# Substitutions in an antibody Fv directed at ImmR

The target was the HTH-type transcriptional regulator ImmR from Lachnospiraceae: MGMAVISERLIKAREFIGHNRKSFAEMLNIPYRTITNYENGSREPGSDYILKVADVCGCTTDWLLGLSDNPRSNSSYSAIVVQENDPLLKTLCANYEGLNAEGREKLVDYSDDLIQSNKYKKFVSSGILQEKA

The starting Fv, with heavy (H:) and light (L:) chains each numbered sequentially, was: VH: DVQLQESGPSLVKPSQTLSLTCSVTGDSILFNRWSWIRKFPGNRLEYMGYVVYRGKTGYNPSLKSRISITRDTSKNQYYLDLNSVTTEDTATYYCANIVDGYWGQGTLVTVSA VL: DIVLTQSPATLSVTPGNSVSLSCRASQSVMLDLHWYQQKSHESPRLLIKYTSFRISGIPSRFRGRGRGTRFRLSINSVETEDFGMYFCQQVFENPSTFGGGTKLEIK

Computed backbone of the complex, before any changes:
Amino acid sequence: MGMAVISERLIKAREFIGHNRKSFAEMLNIPYRTITNYENGSREPGSDYILKVADVCGCTTDWLLGLSDNPRSNSSYSAIVVQENDPLLKTLCANYEGLNAEGREKLVDYSDDLIQSNKYKKFVSSGILQEKA
Amino acid sequence: DVQLQESGPSLVKPSQTLSLTCSVTGDSILFNRWSWIRKFPGNRLEYMGYVVYRGKTGYNPSLKSRISITRDTSKNQYYLDLNSVTTEDTATYYCANIVDGYWGQGTLVTVSA
Amino acid sequence: DIVLTQSPATLSVTPGNSVSLSCRASQSVMLDLHWYQQKSHESPRLLIKYTSFRISGIPSRFRGRGRGTRFRLSINSVETEDFGMYFCQQVFENPSTFGGGTKLEIK
């Protein structure tokens, strides 16, 4: 097992999303010392921690484990929306990425119109929430 | 390889907004952590802030009323806006990906009347 | 904010000799301290992360140690390319802060 590789990649994965050890520990509800021990190699993380880091930080488990040189999968845009387990949102994000600049502006404008109408505001289901105006 | 390049004015008048651009080649700014750091005369470094995944930002509290870091993922660029500058904001400004250790060359910005 | 105090401000050394640079934190930063080198007219170069993790490509003559509030960067057998400024940075809490630097110069 490549302990030096996994330790280094655990550090990088956390740093990718703007967290120091202290704030990452708070976000995951895990002791600071546990994170430090995983990252310096004094304790080997279990699969549950590796899966959690991959999920929260938007990287692949293969990259964390040193089996790949690419921290991101072919579904990099799926990683952006991973916390939003919503098939419609997944489709919307894919469509957004396939549009040119004019098309993206039209999409945002339409979503604004739907919100302003109040007819489609929900307490049951929702439309677009990622980085939209 | 990843390269970062700062661009913008070298002279800004007091009370104006300092605006800088960082152009990134060799990697996508969609992910990772993209920072602004400045070095004052006398070698004092200050971490100003960053932009990450989904456009989330983190700012040095001493600057949070004046600083804005934004990005344009279609141009693979990210930006610094620092409002209401004074002569004390005279510094060399660096854009950096400190996670992977890539820094721009730095650009000196002088704030004077 | 956590203040990092580096000493000495300037260190003169003949190539081939060894040196140790000091960084002291105003409160414990645990192991969350980095070291940078900055040569004249260049951008900073990350040497060591988290006290002792040398970055790939950094010569083994650079070694970091410390814990809590006291940290040192050692350079064994200083080479001519090693002259320049050295900074420590704490990444324990926000805002991250830097030391004032130590200038390593030939003599």

All structures and binding outcomes were computed, and none came from measurement.

## Variant 1: glutamine in place of H:Phe31, isoleucine in place of L:Asp32

In the starting design, the first incumbent, H:Phe31 lay against target Arg72, while L:Asp32 formed a salt bridge with target Arg21 and a hydrogen bond with target Tyr32. Predicted affinity decreased sharply, and no reliable binding pose emerged. Isoleucine cannot make either polar bond, although both substitutions may have contributed.

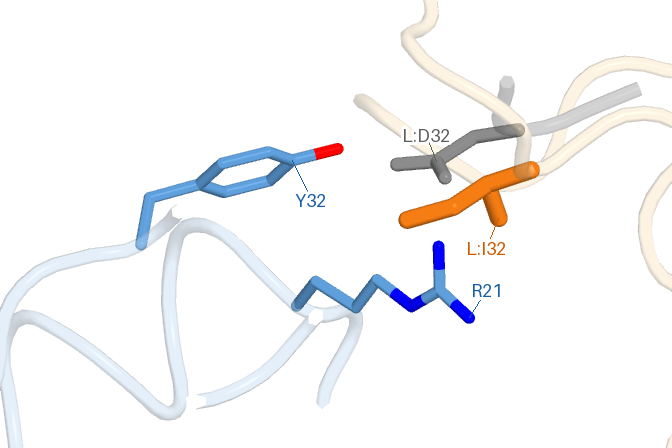
Isoleucine (orange) in place of L:Asp32 (gray), overlaid on the incumbent's pose, with target Arg21 and Tyr32 (blue). These views use one predicted model apiece and draw its polar contacts as dashes; some don't hold up in repeat predictions, and the text doesn't count them.

## Variant 2: methionine in place of L:Asp32, serine in place of L:Phe53

This pair removed the charge facing target Arg21 and a ring resting on target Asn40. It was predicted to be strongly deleterious. The Fv could not be placed with confidence, and the cost of either loss alone remained unknown.

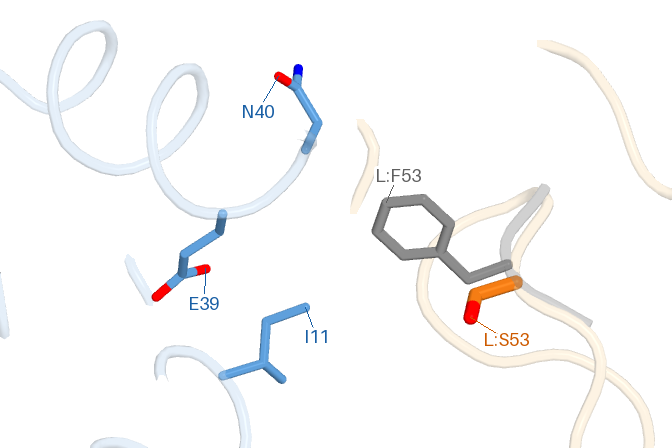
Serine in place of L:Phe53, overlaid on the incumbent's pose, with target Ile11, Glu39 and Asn40.

## Variant 3: phenylalanine in place of L:Leu31

The leucine only grazed target Arg21. With phenylalanine there, predicted affinity decreased steeply, leaving no dependable pose. A rigid ring may have been too bulky for this edge of the interface.

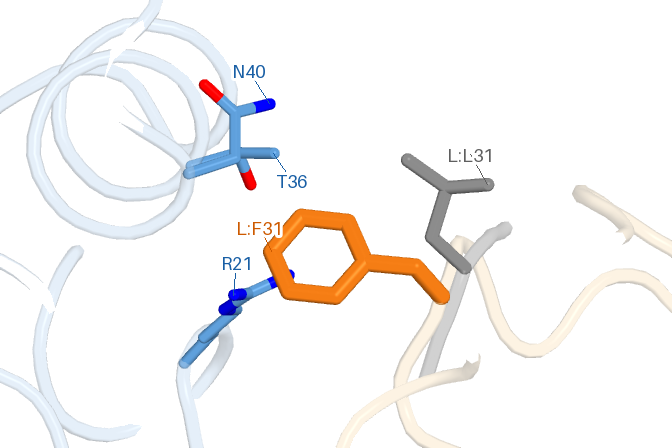
Phenylalanine in place of L:Leu31, overlaid on the incumbent's pose, with target Arg21, Thr36 and Asn40.

## Variant 4: glutamate in place of L:Leu31

The same leucine beside target Arg21 gave way to an acid. Predicted affinity increased greatly, and this variant became the incumbent. Glutamate merely brushed target Tyr32 and Thr36, but the pose shifted: H:Phe31 gained packing against target Phe16 and Pro71, and H:Arg33 hydrogen-bonded to the backbone of target Gly18. The benefit may therefore have been indirect.

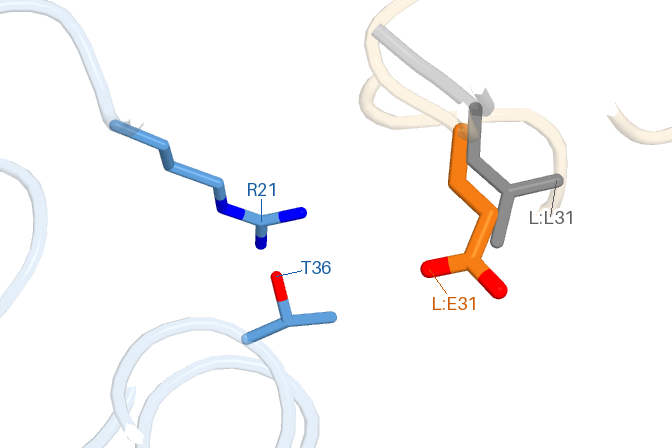
Glutamate in place of L:Leu31, with target Arg21 and Thr36.

## Variant 5: glutamine in place of L:Tyr50, tyrosine in place of L:Phe92

L:Tyr50 touched target Ile11 and Arg21 and hydrogen-bonded to Arg14. L:Phe92 lay against target Lys22 and Tyr32, its backbone bonding to Asn20. The pair was predicted to be deleterious. L:Tyr92 preserved its predecessor's contacts, whereas L:Gln50 engaged only target Arg21, making the lost ring at L:50 the likelier cause.

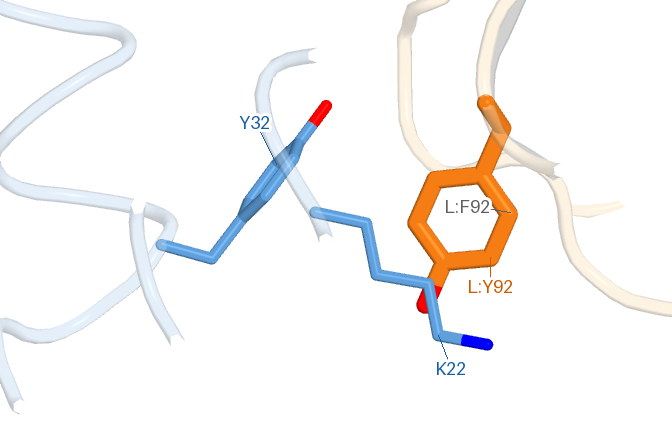
Tyrosine in place of L:Phe92, with target Lys22 and Tyr32.

## Variant 6: threonine in place of H:Val52, asparagine in place of L:Lys49

H:Val52, in CDR-H2, nestled against target Phe16, Ile17 and Gly18, and framework residue L:Lys49 touched target Met3. Predicted affinity decreased. In a shifted pose, threonine retained only target Ile17 and asparagine scarcely reached Met3. A hydroxyl may have suited valine's nonpolar surroundings poorly, though its effect was not isolated.

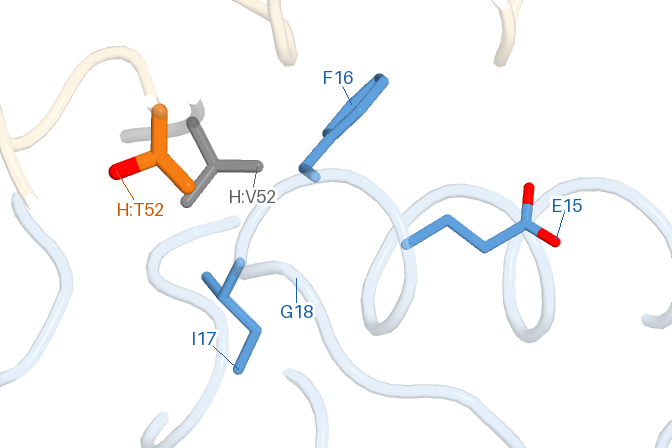
Threonine in place of H:Val52, with target Glu15 through Gly18.

## Variant 7: aspartate in place of L:Phe92

This CDR-L3 ring had covered target Lys22 and Tyr32. A large decrease in predicted affinity followed its replacement. Aspartate formed a salt bridge with target Lys22 but abandoned Tyr32, and H:Arg33 lost target Glu15 and Gly18. The new charge pair apparently could not repay those losses.

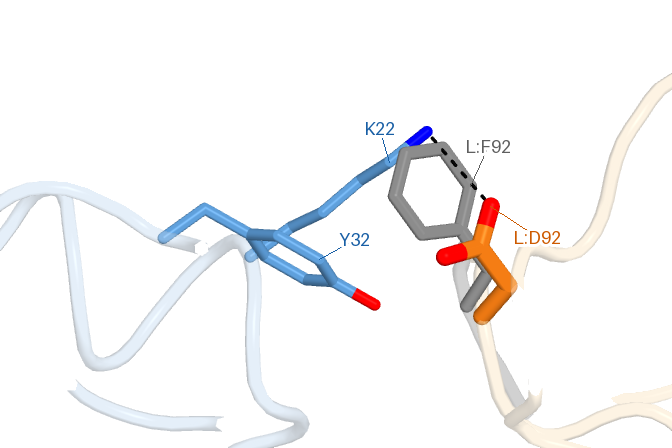
Aspartate in place of L:Phe92, with target Lys22 and Tyr32.

## Variant 8: tryptophan in place of L:Tyr50

The CDR-L2 tyrosine combined packing against target Ile11 and Arg21 with a hydrogen bond to Arg14. Enlarging it was predicted to be deleterious. Tryptophan kept the packing and added target Met3 but lost the bond, suggesting that the bond mattered more than extra surface.

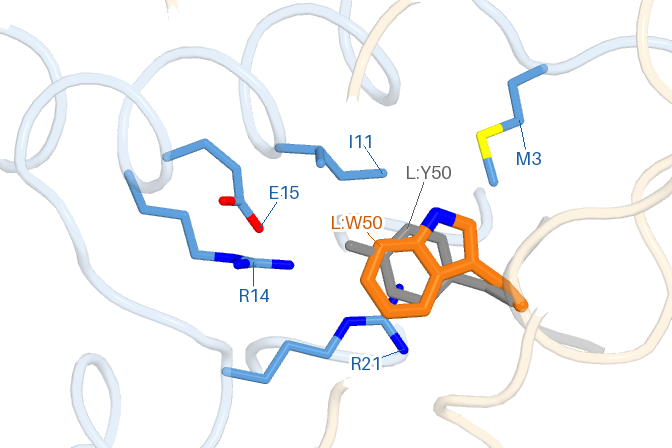
Tryptophan in place of L:Tyr50, with target Met3, Ile11, Arg14 and Arg21.

## Variant 9: glutamine in place of H:Tyr53, alanine in place of H:Arg54

In CDR-H2, H:Tyr53 hydrogen-bonded to target Arg72, Asp112 and, backbone to backbone, Phe16. H:Arg54 paired with target Asp113. Predicted affinity increased, and both substitutions were carried forward. Glutamine kept the bonds to target Phe16 and Arg72 and touched Ile17, while alanine made little contact. Smaller side chains perhaps let other residues approach, since H:Leu30 reached target Tyr77 and Val81, and H:Arg71 paired with target Glu84.

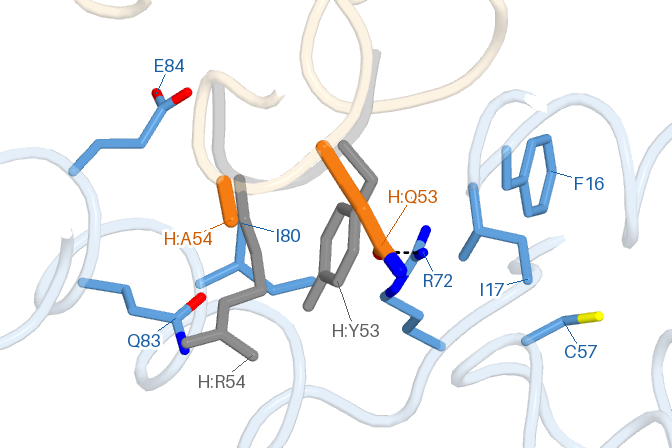
Glutamine and alanine in place of H:Tyr53 and H:Arg54, overlaid in the new pose, with target Phe16, Ile17, Arg72 and Glu84.

## Variant 10: tyrosine, asparagine, tryptophan and aspartate in place of H:Asp100, L:Asp32, L:Phe53 and L:Asn94

H:Asp100 and L:Asp32 formed salt bridges with target Lys12 and Arg21, respectively. L:Phe53 touched target Asn40, and L:Asn94 skimmed target Asn20. Together the substitutions were predicted to be highly deleterious. Both bridges vanished, probably outweighing new packing by H:Tyr100 against target Phe16 and L:Trp53 against target Glu8. L:Asp94 remained peripheral.

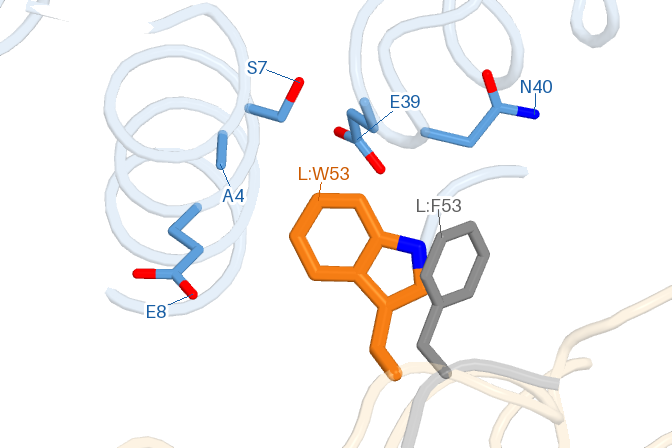
Tryptophan in place of L:Phe53, with target Glu8 and Asn40.

## Variant 11: glutamate, histidine, tyrosine and methionine in place of H:Leu30, H:Arg33, H:Gln53 and L:Phe53

On the target, H:Leu30 contacted Tyr77 and Val81; H:Arg33, Glu15 and Gly18; H:Gln53, Phe16, Ile17 and Arg72; and L:Phe53, Asn40. Predicted affinity decreased. As the pose moved, H:Glu30 and H:Tyr53 largely disengaged, L:Met53 met target Ile11, and H:His33 offered target Glu15 a hydrogen bond to its backbone instead of a salt bridge. The thinner heavy-chain contacts plausibly shared the blame.

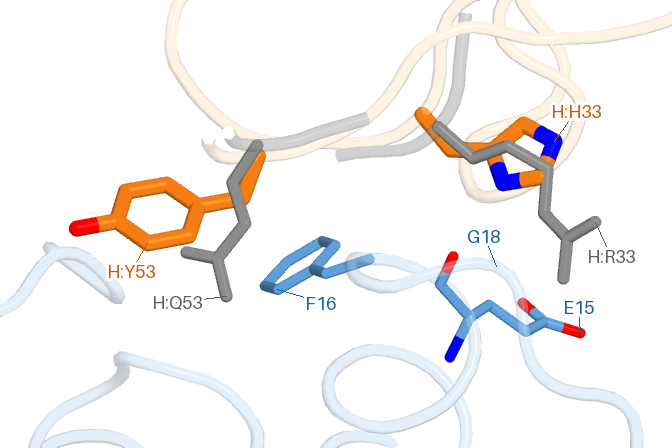
Tyrosine and histidine in place of H:Gln53 and H:Arg33, overlaid in the new pose, with target Glu15, Phe16 and Gly18.

## Variant 12: histidine in place of L:Asp32

Here the CDR-L1 aspartate that held target Arg21 and Tyr32 was replaced alone. Predicted affinity decreased drastically, and no trustworthy pose was found. Together with variants 1, 2 and 10, this pointed to a need for a carboxylate facing target Arg21.

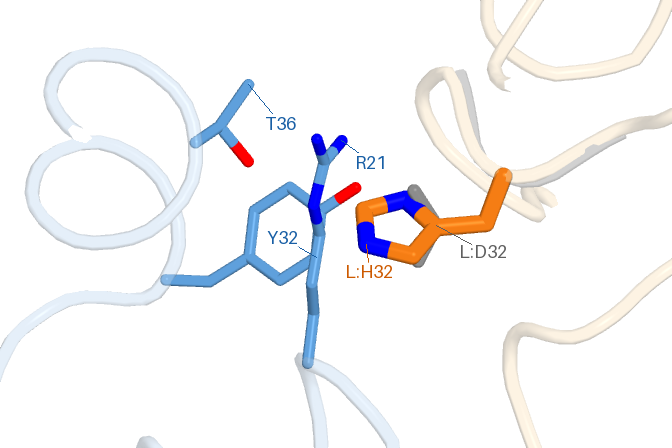
Histidine in place of L:Asp32, overlaid on the incumbent's pose, with target Arg21, Tyr32 and Thr36.

## Variant 13: isoleucine in place of both H:Phe31 and H:Ala54, aspartate in place of L:Glu31, arginine in place of L:Tyr50

H:Phe31 pressed against target Phe16, Pro71, Arg72 and Tyr77, and L:Tyr50 engaged target Ile11, Arg14 and Arg21. The other two made only glancing contact. The set was predicted to be severely deleterious and yielded no credible pose. Losing two rings, or placing positive charge beside two target arginines, could have been responsible.

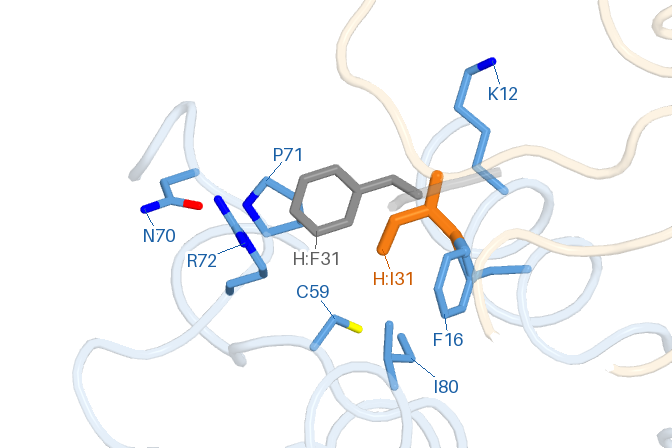
Isoleucine in place of H:Phe31, with target Phe16, Pro71 and Arg72.

## Variant 14: tyrosine, methionine, tyrosine and aspartate in place of H:Leu30, L:Ile55, L:Phe92 and L:Glu93

H:Leu30 touched target Tyr77 and Val81, and L:Ile55 had no stable target partner. L:Phe92 covered target Lys22 and Tyr32, with L:Glu93 pairing with that lysine. The combination was predicted to be beneficial and became the incumbent. H:Tyr30 settled against target Asp109, L:Met55 stayed out of contact, and L:Tyr92 and L:Asp93 preserved the earlier interactions. A shifted pose added hydrogen bonds from H:Asn32 to target Lys12 and H:Lys56 to target His19. These may have helped, but no single substitution could be credited.

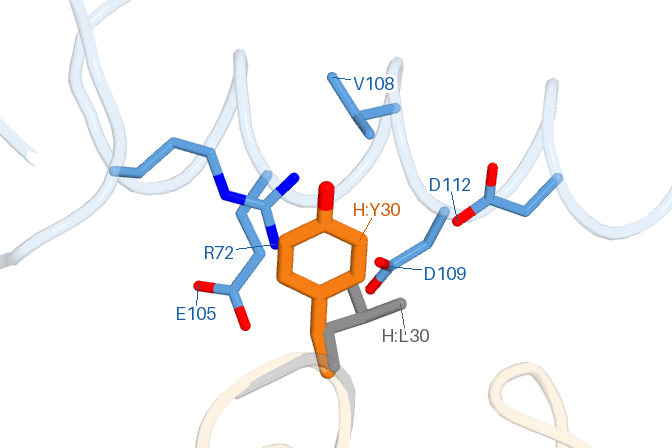
Tyrosine in place of H:Leu30, overlaid in the new pose, with target Arg72, Asp109 and Asp112.

## Variant 15: aspartate in place of both H:Tyr50 and L:Tyr50, glycine in place of H:Lys56, isoleucine in place of H:Val99

H:Tyr50 and H:Lys56 hydrogen-bonded along target Ile17 to His19, H:Val99 touched target Glu15, and L:Tyr50 held target Ile11, Arg14 and Arg21. The decrease in predicted affinity was large. In an altered pose, H:Asp50 and H:Gly56 lost steady contact. Evidently neither a salt bridge from L:Asp50 to target Arg21 nor added packing of H:Ile99 against target Lys12 compensated.

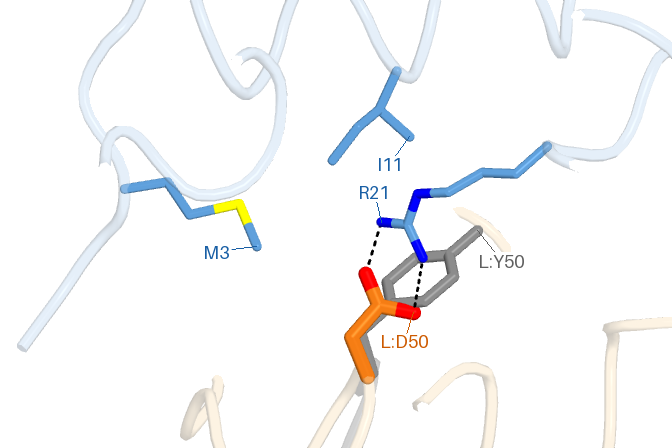
Aspartate in place of L:Tyr50, overlaid in the new pose, with target Met3, Ile11 and Arg21.

## Variant 16: serine in place of H:Val52

The valine spanned target Phe16, Ile17 and Gly18. Serine was predicted to be strongly deleterious. It retained only target Ile17, the pose moved, and H:Phe31 lost target Phe16 and Pro71. The same losses had accompanied threonine in variant 6, suggesting that nonpolar packing here steadied the neighboring loop.

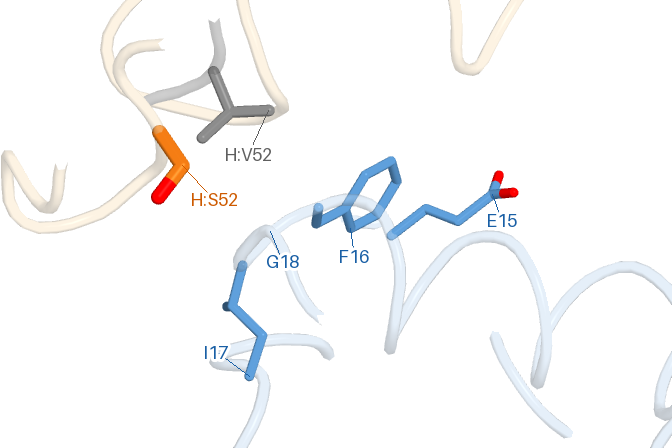
Serine in place of H:Val52, with target Glu15 through Gly18.

## The final design and the target's preferences

Variant 14 was the best overall, with a confidently modelled interface and far higher predicted affinity than the start: VH: DVQLQESGPSLVKPSQTLSLTCSVTGDSIYFNRWSWIRKFPGNRLEYMGYVVQAGKTGYNPSLKSRISITRDTSKNQYYLDLNSVTTEDTATYYCANIVDGYWGQGTLVTVSA VL: DIVLTQSPATLSVTPGNSVSLSCRASQSVMEDLHWYQQKSHESPRLLIKYTSFRMSGIPSRFRGRGRGTRFRLSINSVETEDFGMYFCQQVYDNPSTFGGGTKLEIK

It carried H:Tyr30, H:Gln53, H:Ala54, L:Glu31, L:Met55, L:Tyr92 and L:Asp93.

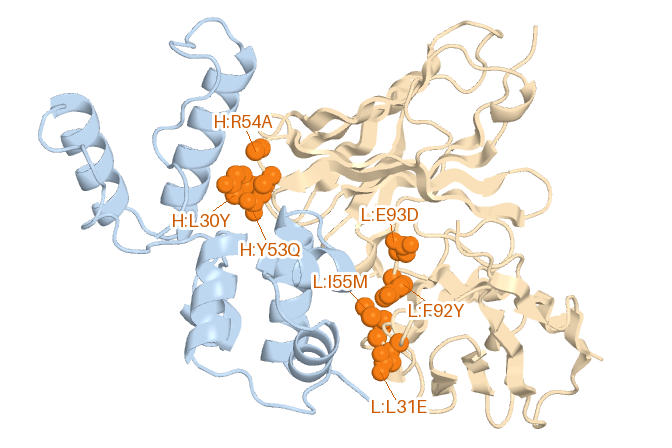
The final complex, with the target pale blue, the binder pale orange and the substituted side chains as orange spheres.

In the light chain, the predictions favored aspartate at L:32 facing target Arg21, tyrosine at L:50 for both packing and hydrogen bonding, and an aromatic ring at L:92 against target Lys22 and Tyr32. Glutamate at L:31 gave the largest predicted gain and, in the final model, paired with target Arg33.

In the heavy chain, they favored nonpolar valine at H:52 against target Phe16 through Gly18. Combined substitutions gave less direct support for phenylalanine at H:31, arginine at H:33 and tyrosine at H:50 around that same stretch, aspartate at H:100 facing target Lys12, and smaller residues at H:53 and H:54.

The predictions argued against neutralizing L:32, putting phenylalanine at L:31, making H:52 polar, or trading a well-packed ring for a new salt bridge.